# Side-chain replacements in a minibinder against an AsnC/Lrp ligand-binding domain

The target was a transcription regulator AsnC/Lrp ligand binding domain-containing protein from Nitrososphaerota.

Target sequence: MRAYVEIDIESGRDVIASAEFIRQIEGVIEAHAVSDKCYIFAAVEASDFKSIYELMMRKIQVIRGVANTRILLCVDMEEN

Starting binder sequence: QPFPPPSPAEPAGVRLLLRRRKAPYLIVTPIDKDGRALIRVYDKDDDIIYEELVDKGPEEAAERVLEILRRLAAQ

Structure prediction before any mutation:
């Protein structure tokens, strides 16, 4: 399962370095800093949504300087 | 500079990408360490069409997300 994640970083933090660190976490496929904002977007992959949620809670949200996170899921409309 | 600086605006990438699929999407926001989460469903026009607070932990949040995705896919 793949999901997208928005990550809010506290102002004053190095958002590019934070994105580089997050990119190294197992299950994180991509992570990109938006340098004009305190914001990172990422793509994550795991076996199911529970695993994605736990990755978010246990590995990403605990990082010093992470203020908020959001998980984004798209419905596949081809099948219906 | 003659062009506007490459700024702002939106957190362009992910939400814009989801909107271009022209399909409903779901945002899950964990609110605390106890696994409470806010679930919001958006339609293809970015309007919120459903909202639910899950307050019993990450397993319940996952079950709710899967059920909502299943219902949206069946439309």
């Amino acid at each position: 399962m793949r999901a997208y994640v928005e990550i809010d970083i506290e102002s004053g933090r190095d958002v590019i370095a934070s994105a580089e660190f997050i990119r190294q976490i197992e299950g994180v496929i991509e992570a990109h800093a938006v340098s004009d904002k305190c914001y990172i977007f990422a793509a994550v992959e795991a076996s199911d949504f529970k695993s994605i949620y736990e990755l978010m809670m246990r590995k990403i949200q605990v990082i010093r300087g992470v203020a908020n996170t959001r998980i984004l899921l798209c419905v596949d409309m081809e099948e219906n | 500079q003659p062009f506007p600086p490459p700024s702002p605006a939106e957190p362009a990438g992910v939400r814009l990408l989801l909107r271009r699929r022209k399909a409903p999407y779901l945002i899950v926001t964990p609110i605390d360490k106890d696994g409470r989460a806010l679930i919001r469903v958006y339609d293809k026009d970015d309007d919120i069409i459903y909202e639910e607070l899950v307050d019993k932990g990450p397993e319940e949040a996952a079950e709710r997300v899967l059920e909502i995705l299943r219902r949206l896919a069946a439309q």

All structures, and all judgments of whether binding rose, fell or held, were computed rather than measured.

## Step 1: T29H and V65W

In the starting binder, the first parent, Thr29 in strand 1 touched target Arg70, and Val65 in helix 2 touched target Phe49. Given both replacements, predicted binding stayed level, and the parent was kept. His29 still met Arg70, but the pose shifted and Trp65 had no steady partner, perhaps being too bulky for valine's place.

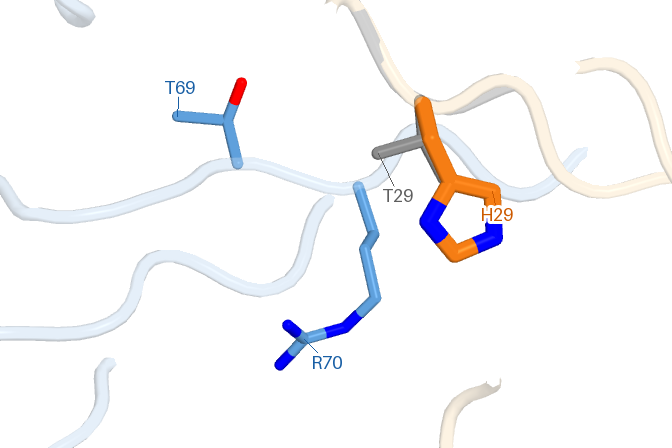
T29H beside target Thr69 and Arg70, with the old side chain gray, the new one orange and target residues blue. These views use one predicted model apiece and draw its polar contacts as dashes; the description keeps to bonds found in a majority of the models.

## Step 2: S7Q and A62S

The binder's loop residue Ser7 had no stable contact, while Ala62 in helix 2 lay against target Phe49 and Lys50. Per the model, the pair probably enhanced recognition, and this design became the parent. Gln7 remained free, whereas Ser62 hydrogen-bonded to the Lys50 backbone, a plausible but unisolated source of the gain.

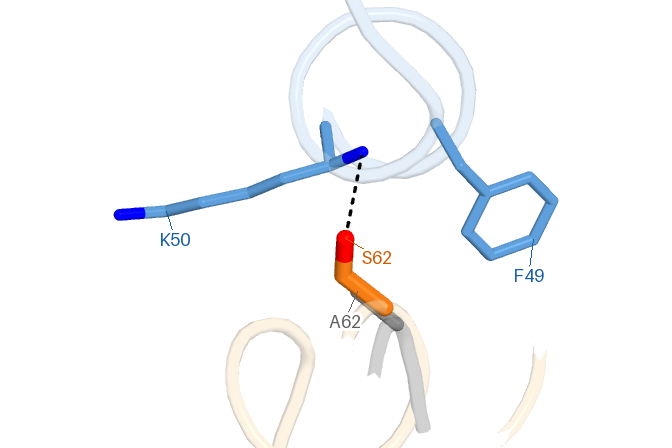
A62S with target Phe49 and Lys50.

## Step 3: R21M, P24H and L72R

Binder Arg21 in helix 1 touched target Cys74 and formed a salt bridge with Asp76; binder Pro24 and Leu72 lay by target Val75. Predicted binding worsened, and the replacements were discarded. Met21 met target Cys74 and Met77, His24 paired with the Val75 backbone, and Arg72 disengaged. Losing the salt bridge and leucine packing may have outweighed these additions.

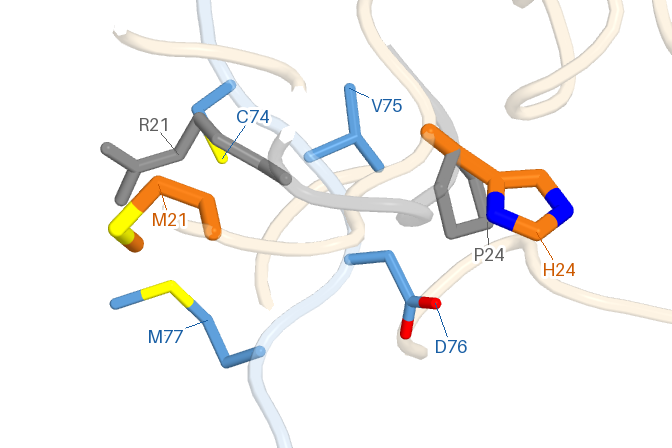
R21M and P24H with target Cys74 through Met77.

## Step 4: I27K, G35N and P58E

Ile27 in binder strand 1 rested on target Arg70 and Leu72, Gly35 grazed target Tyr53, and Pro58 touched target Tyr53 and Glu54. The replacements brought no shift in computed binding and were not kept. Lys27 met target Asn68 and Arg70, while the other two made little contact, though a different pose complicated interpretation.

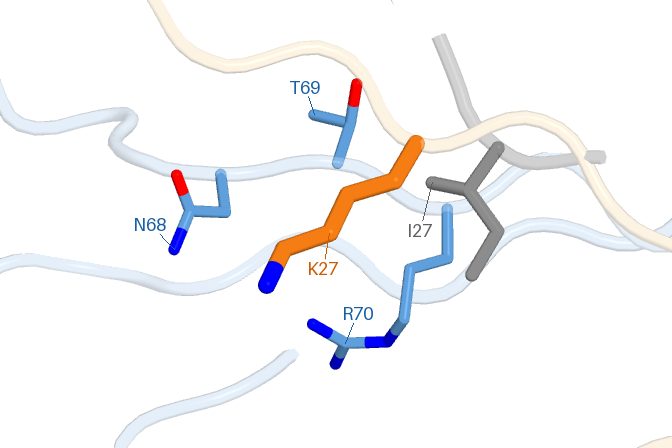
I27K with target Asn68, Thr69 and Arg70, the old binder laid onto the new pose.

## Step 5: R21Y, P30I and K56S

Binder Arg21 engaged target Cys74 and Asp76, Pro30 in strand 1 touched target Met57, and loop residue Lys56 was free. Predicted binding rose, making this the parent. Tyr21 packed against target Tyr4 and Cys74 and hydrogen-bonded to Tyr4, which plausibly repaid the lost salt bridge. Ile30 met target Arg70. The pose shifted and binder Tyr25 paired with the target Val75 backbone, originally Pro24's partner, suggesting that the strand had slipped in register.

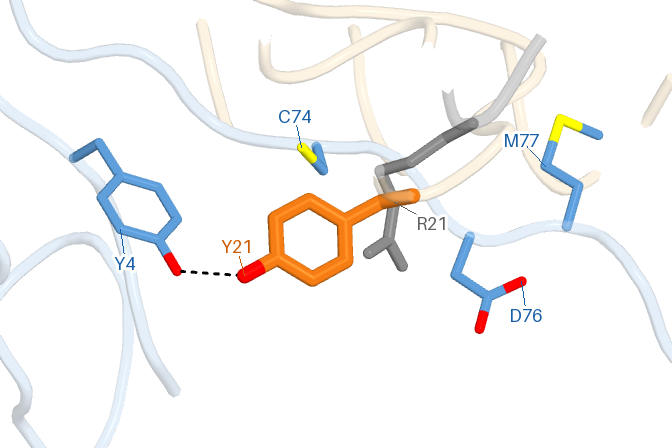
R21Y with target Tyr4, Cys74, Asp76 and Met77.

## Step 6: P11N, L26F and L72F

Binder Pro11 grazed target Glu6 and Arg70, Leu26 lay along target Leu72 through Cys74, and binder Leu72 touched target Val75. The model suggested that recognition probably remained intact, and the parent stood. All the new side chains made only glancing contact, possibly offset by binder Val14 and Val28 settling on target Leu72.

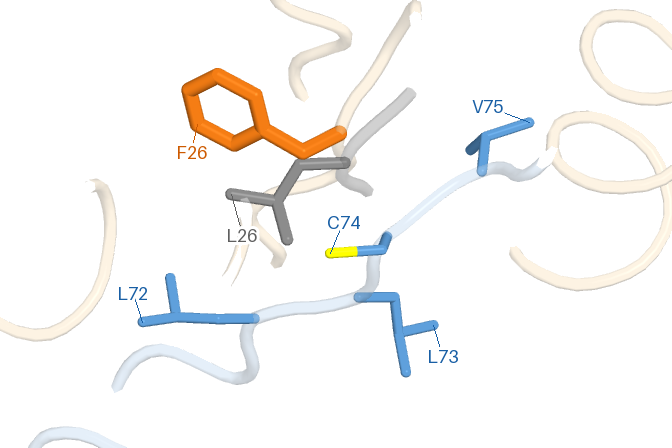
L26F with target Leu72 through Val75.

## Step 7: G13A and G57D

The backbone of Gly13 in binder helix 1 hydrogen-bonded to target Glu6, while loop residue Gly57 had no partner. Modelled binding improved, and both replacements were carried forward. Ala13 and Asp57 only brushed the target, but binder Glu10 gained a backbone hydrogen bond to target Glu6, a salt bridge with Lys37 and packing against Tyr39. Alanine may have helped by steadying the helix.

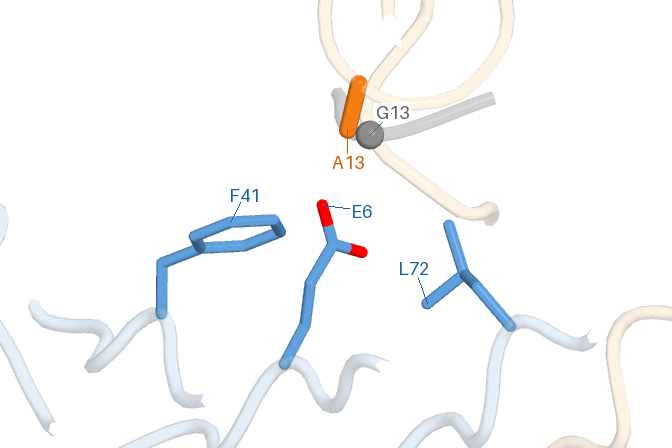
G13A with target Glu6, Phe41 and Leu72.

## Step 8: P58R

The binder's loop residue Pro58 rested on target Tyr53 and Glu54. Introducing arginine gave an improvement in predicted binding and a new parent. Arg58 had no lasting contact, so the benefit was presumably indirect. Elsewhere, binder Lys33 gained a backbone hydrogen bond to target Asn68, although binder Glu59 lost its salt bridge to target Lys50.

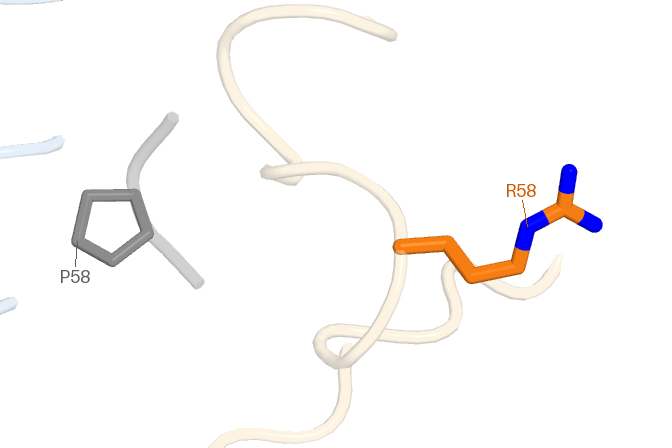
P58R, the old binder laid onto the new pose, with no target residue close enough to draw.

## Step 9: T29N and I31R

In binder strand 1, Thr29 and Ile31 paired with the backbones of target Ile71 and Thr69, and Ile31 also covered target Tyr53 and Met57. Predicted binding dropped sharply, and the parent was retained. Both pairings vanished in a shifted pose, leaving Asn29 against target Arg70 and Arg31 grazing target Asn68. A charged side chain probably suited isoleucine's hydrophobic site poorly.

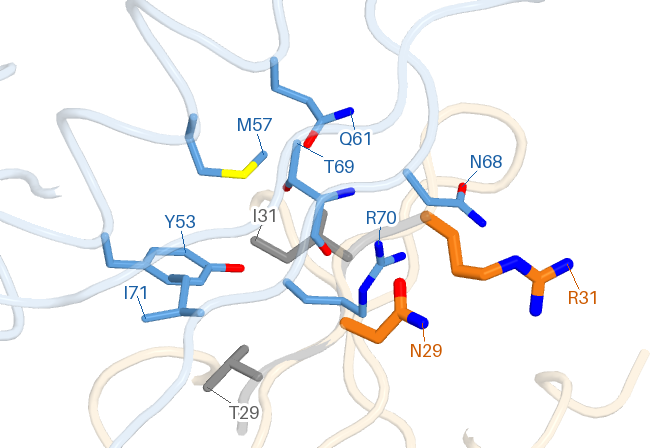
I31R and T29N with target residues including Tyr53, Met57, Thr69 and Ile71.

## Step 10: Y21L and T29I

Binder Tyr21 engaged target Tyr4 and Cys74, and Thr29 paired with target Ile71. Per the model, these replacements probably impaired recognition severely, and neither was kept. Ile29 preserved the pairing and added packing against target Phe49, Ile71 and Leu73. Leu21 retained only Cys74, so the loss of Tyr4 seemed the likelier cause.

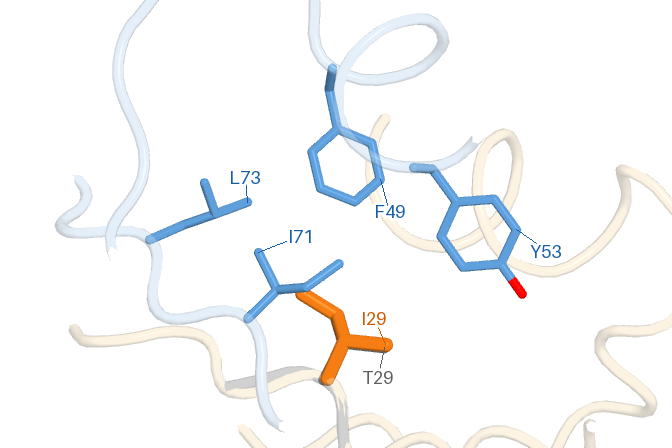
T29I with target Phe49, Tyr53, Ile71 and Leu73.

## Step 11: L17M, V28K and I31N

Leu17 in binder helix 1 touched target Tyr4 and Leu72, Val28 skimmed target Arg70 through Leu72, and Ile31 covered target Tyr53 and Met57. Computed binding worsened greatly, so the parent stood. The variant could not be placed reliably on the target, leaving no contacts to explain the result.

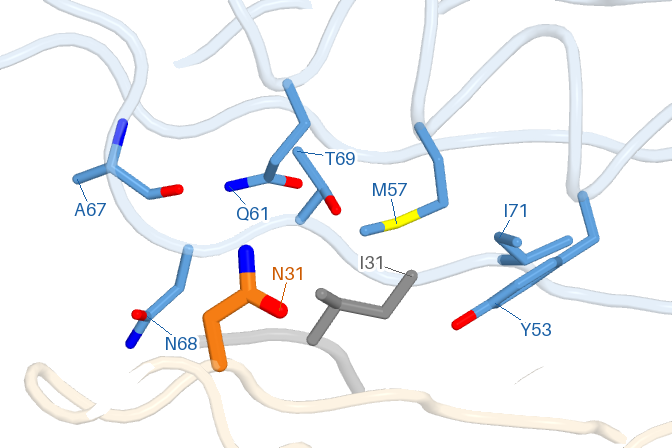
I31N with target residues including Tyr53, Met57 and Thr69, the variant laid onto the parent's pose.

## Step 12: A13F, A23N and L69I

Binder Ala13 brushed target Glu6, Phe41 and Leu72, Ala23 touched target Cys74, and Leu69 met target Leu73 and Val75. The replacements produced no shift in expected binding and were not adopted. On the target, Phe13 reached Tyr4 and Phe41, Asn23 hydrogen-bonded to Asp76 and Met77, and Ile69 kept Val75. Lost hydrogen bonds from binder Pro8 and Glu10 may have cancelled the gains.

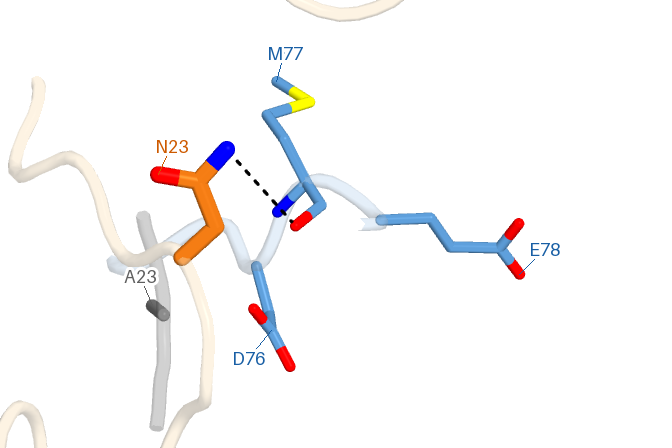
A23N with target Asp76, Met77 and Glu78, the old binder laid onto the new pose.

## Step 13: A13F and E63F

Binder Ala13 again began near target Glu6, Phe41 and Leu72, while Glu63 in helix 2 had no steady partner. Predicted binding dropped, and the parent remained. Phe13 packed against Phe41 and Leu72, Phe63 stayed free, and binder Pro8 and Glu10 again lost hydrogen bonds. The bulky ring at position 13 may have displaced that segment in both variants.

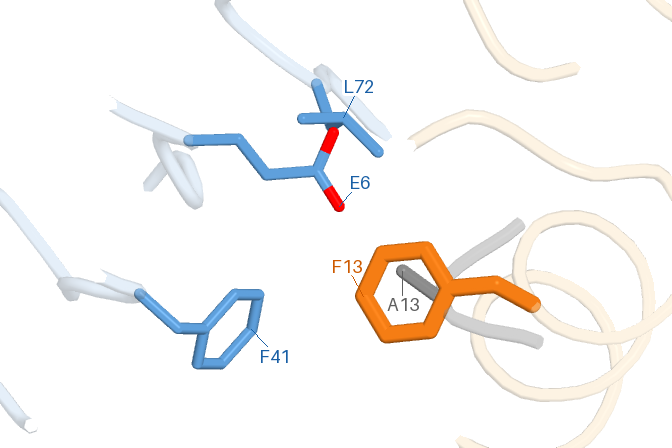
A13F with target Glu6, Phe41 and Leu72.

## Step 14: V28I and I30L

In binder strand 1, Val28 skimmed target Arg70 through Leu72, and Ile30 rested on Arg70. The model indicated that the pair probably impaired recognition, and it was set aside. Ile28 packed against Arg70 and Leu72, and Leu30 kept Arg70. Binder Pro8 lost its hydrogen bond to Arg70, but the contacts offered no clear explanation.

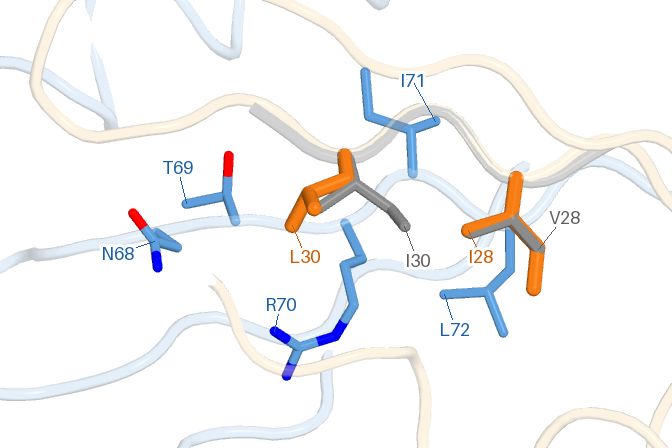
V28I and I30L with target Asn68 through Leu72.

## Step 15: I31N and D32Y

Binder Ile31 covered target Tyr53 and Met57, while Asp32 grazed target Gln61, Ala67 and Asn68. Modelled binding worsened, leaving the parent in place. In a shifted pose, Asn31 kept isoleucine's contacts and added hydrogen bonds to target Tyr53 and Thr69, and Tyr32 only brushed Asn68. The new bonds perhaps failed to repay the cost of removing an amide from water.

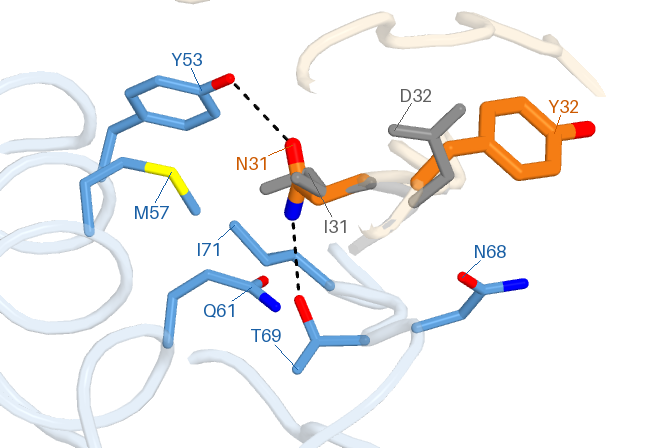
I31N and D32Y with target residues including Tyr53, Met57, Asn68 and Thr69.

## Step 16: Q7S, A61V and L69R

Binder Gln7 grazed target Asp8, Asn68 and Arg70; in helix 2, Ala61 touched target Tyr53, and Leu69 met target Leu73 and Val75. The replacements yielded an improvement in predicted binding and were carried forward. Ser7 brushed Arg70, Val61 kept Tyr53, and Arg69 kept Val75. Valine may have covered the ring better, though helix 1 contacts also changed and no replacement was tested alone.

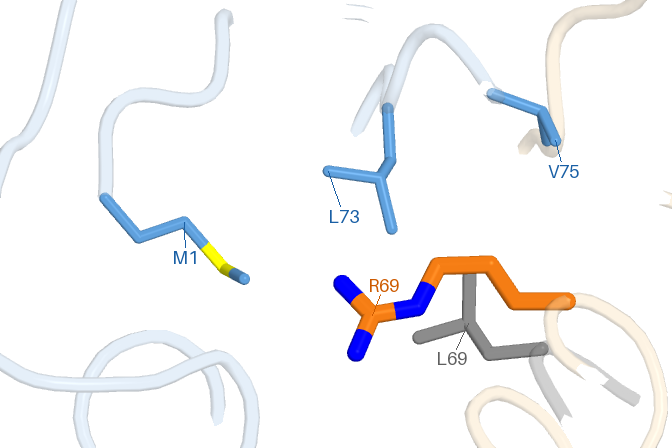
L69R with target Met1, Leu73 and Val75.

## Step 17: L17F, Y21L and L66I

Binder Leu17 touched target Tyr4 and Leu72, Tyr21 engaged target Tyr4, Cys74 and Met77, and Leu66 grazed target Phe49. Computed binding dropped, and the parent was kept. Phe17 met target Tyr4 and Phe41, while Leu21 and Ile66 made only marginal contact. Removing the tyrosine was again a plausible cause.

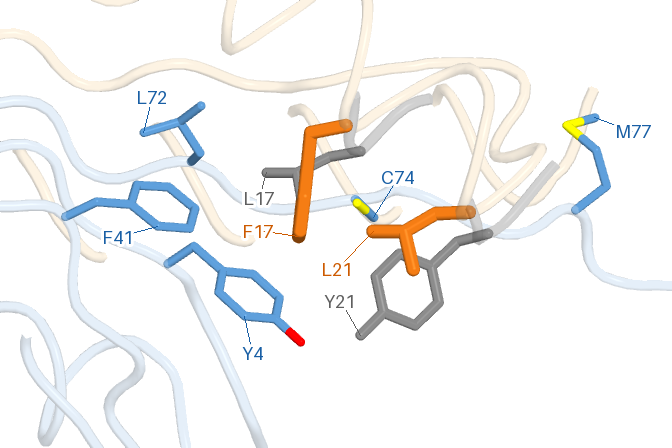
L17F and Y21L with target Tyr4, Phe41, Leu72, Cys74 and Met77.

## Step 18: Y21L

Binder Tyr21 hydrogen-bonded to target Tyr4 and lay against Tyr4, Cys74 and Met77. Per the model, leucine alone probably impaired recognition severely, and it was rejected. Leu21 merely grazed Cys74, suggesting that hydrophobicity could not substitute for tyrosine's reach, ring and hydroxyl.

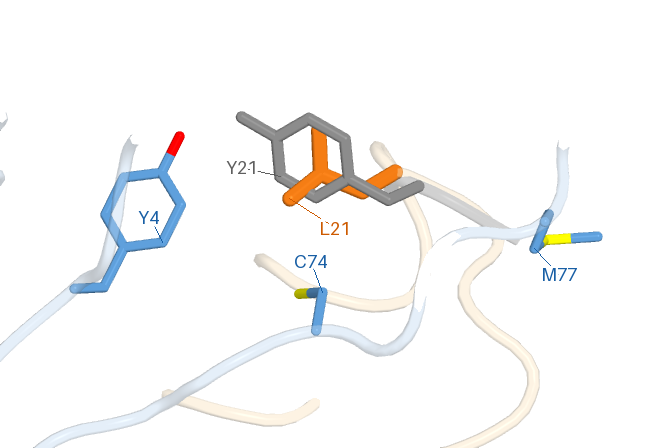
Y21L with target Tyr4, Cys74 and Met77.

## The final design and the target's preferences

The best design came from step 16 and carried G13A, R21Y, P30I, K56S, G57D, P58R, A61V, A62S and L69R. It was predicted to bind far better than the start, through a confidently modelled interface.

Final binder sequence: QPFPPPSPAEPAAVRLLLRRYKAPYLIVTIIDKDGRALIRVYDKDDDIIYEELVDSDREEVSERVLEIRRRLAAQ

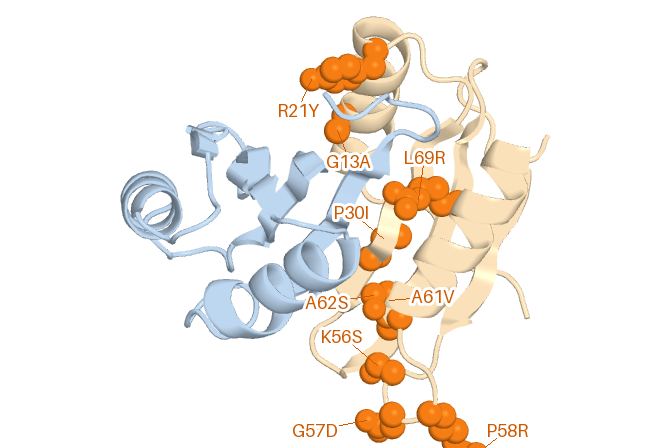
The final complex, with the target pale blue, the binder pale orange and side chains differing from the start as orange spheres.

The predictions favored a binder strand whose residues 25, 27, 29 and 31 paired with the backbones of target Val75, Leu73, Ile71 and Thr69, with hydrophobic Ile31 covering target Tyr53 and Met57. In helix 1, the clearest preference was for tyrosine at position 21, bonded to target Tyr4, while Leu17 covered target Tyr4 and Leu72. In helix 2, compact Val61, Ser62 and Val65 fitted the surface formed by target Phe49, Lys50 and Tyr53, and in the preceding loop arginine was preferred to proline at position 58.

The predictions disfavored leucine at binder position 21 and, on the evidence of combined replacements only, polar or charged residues at position 31. Larger aromatic side chains at positions 13, 26 and 65 brought no predicted gain in the combinations tried.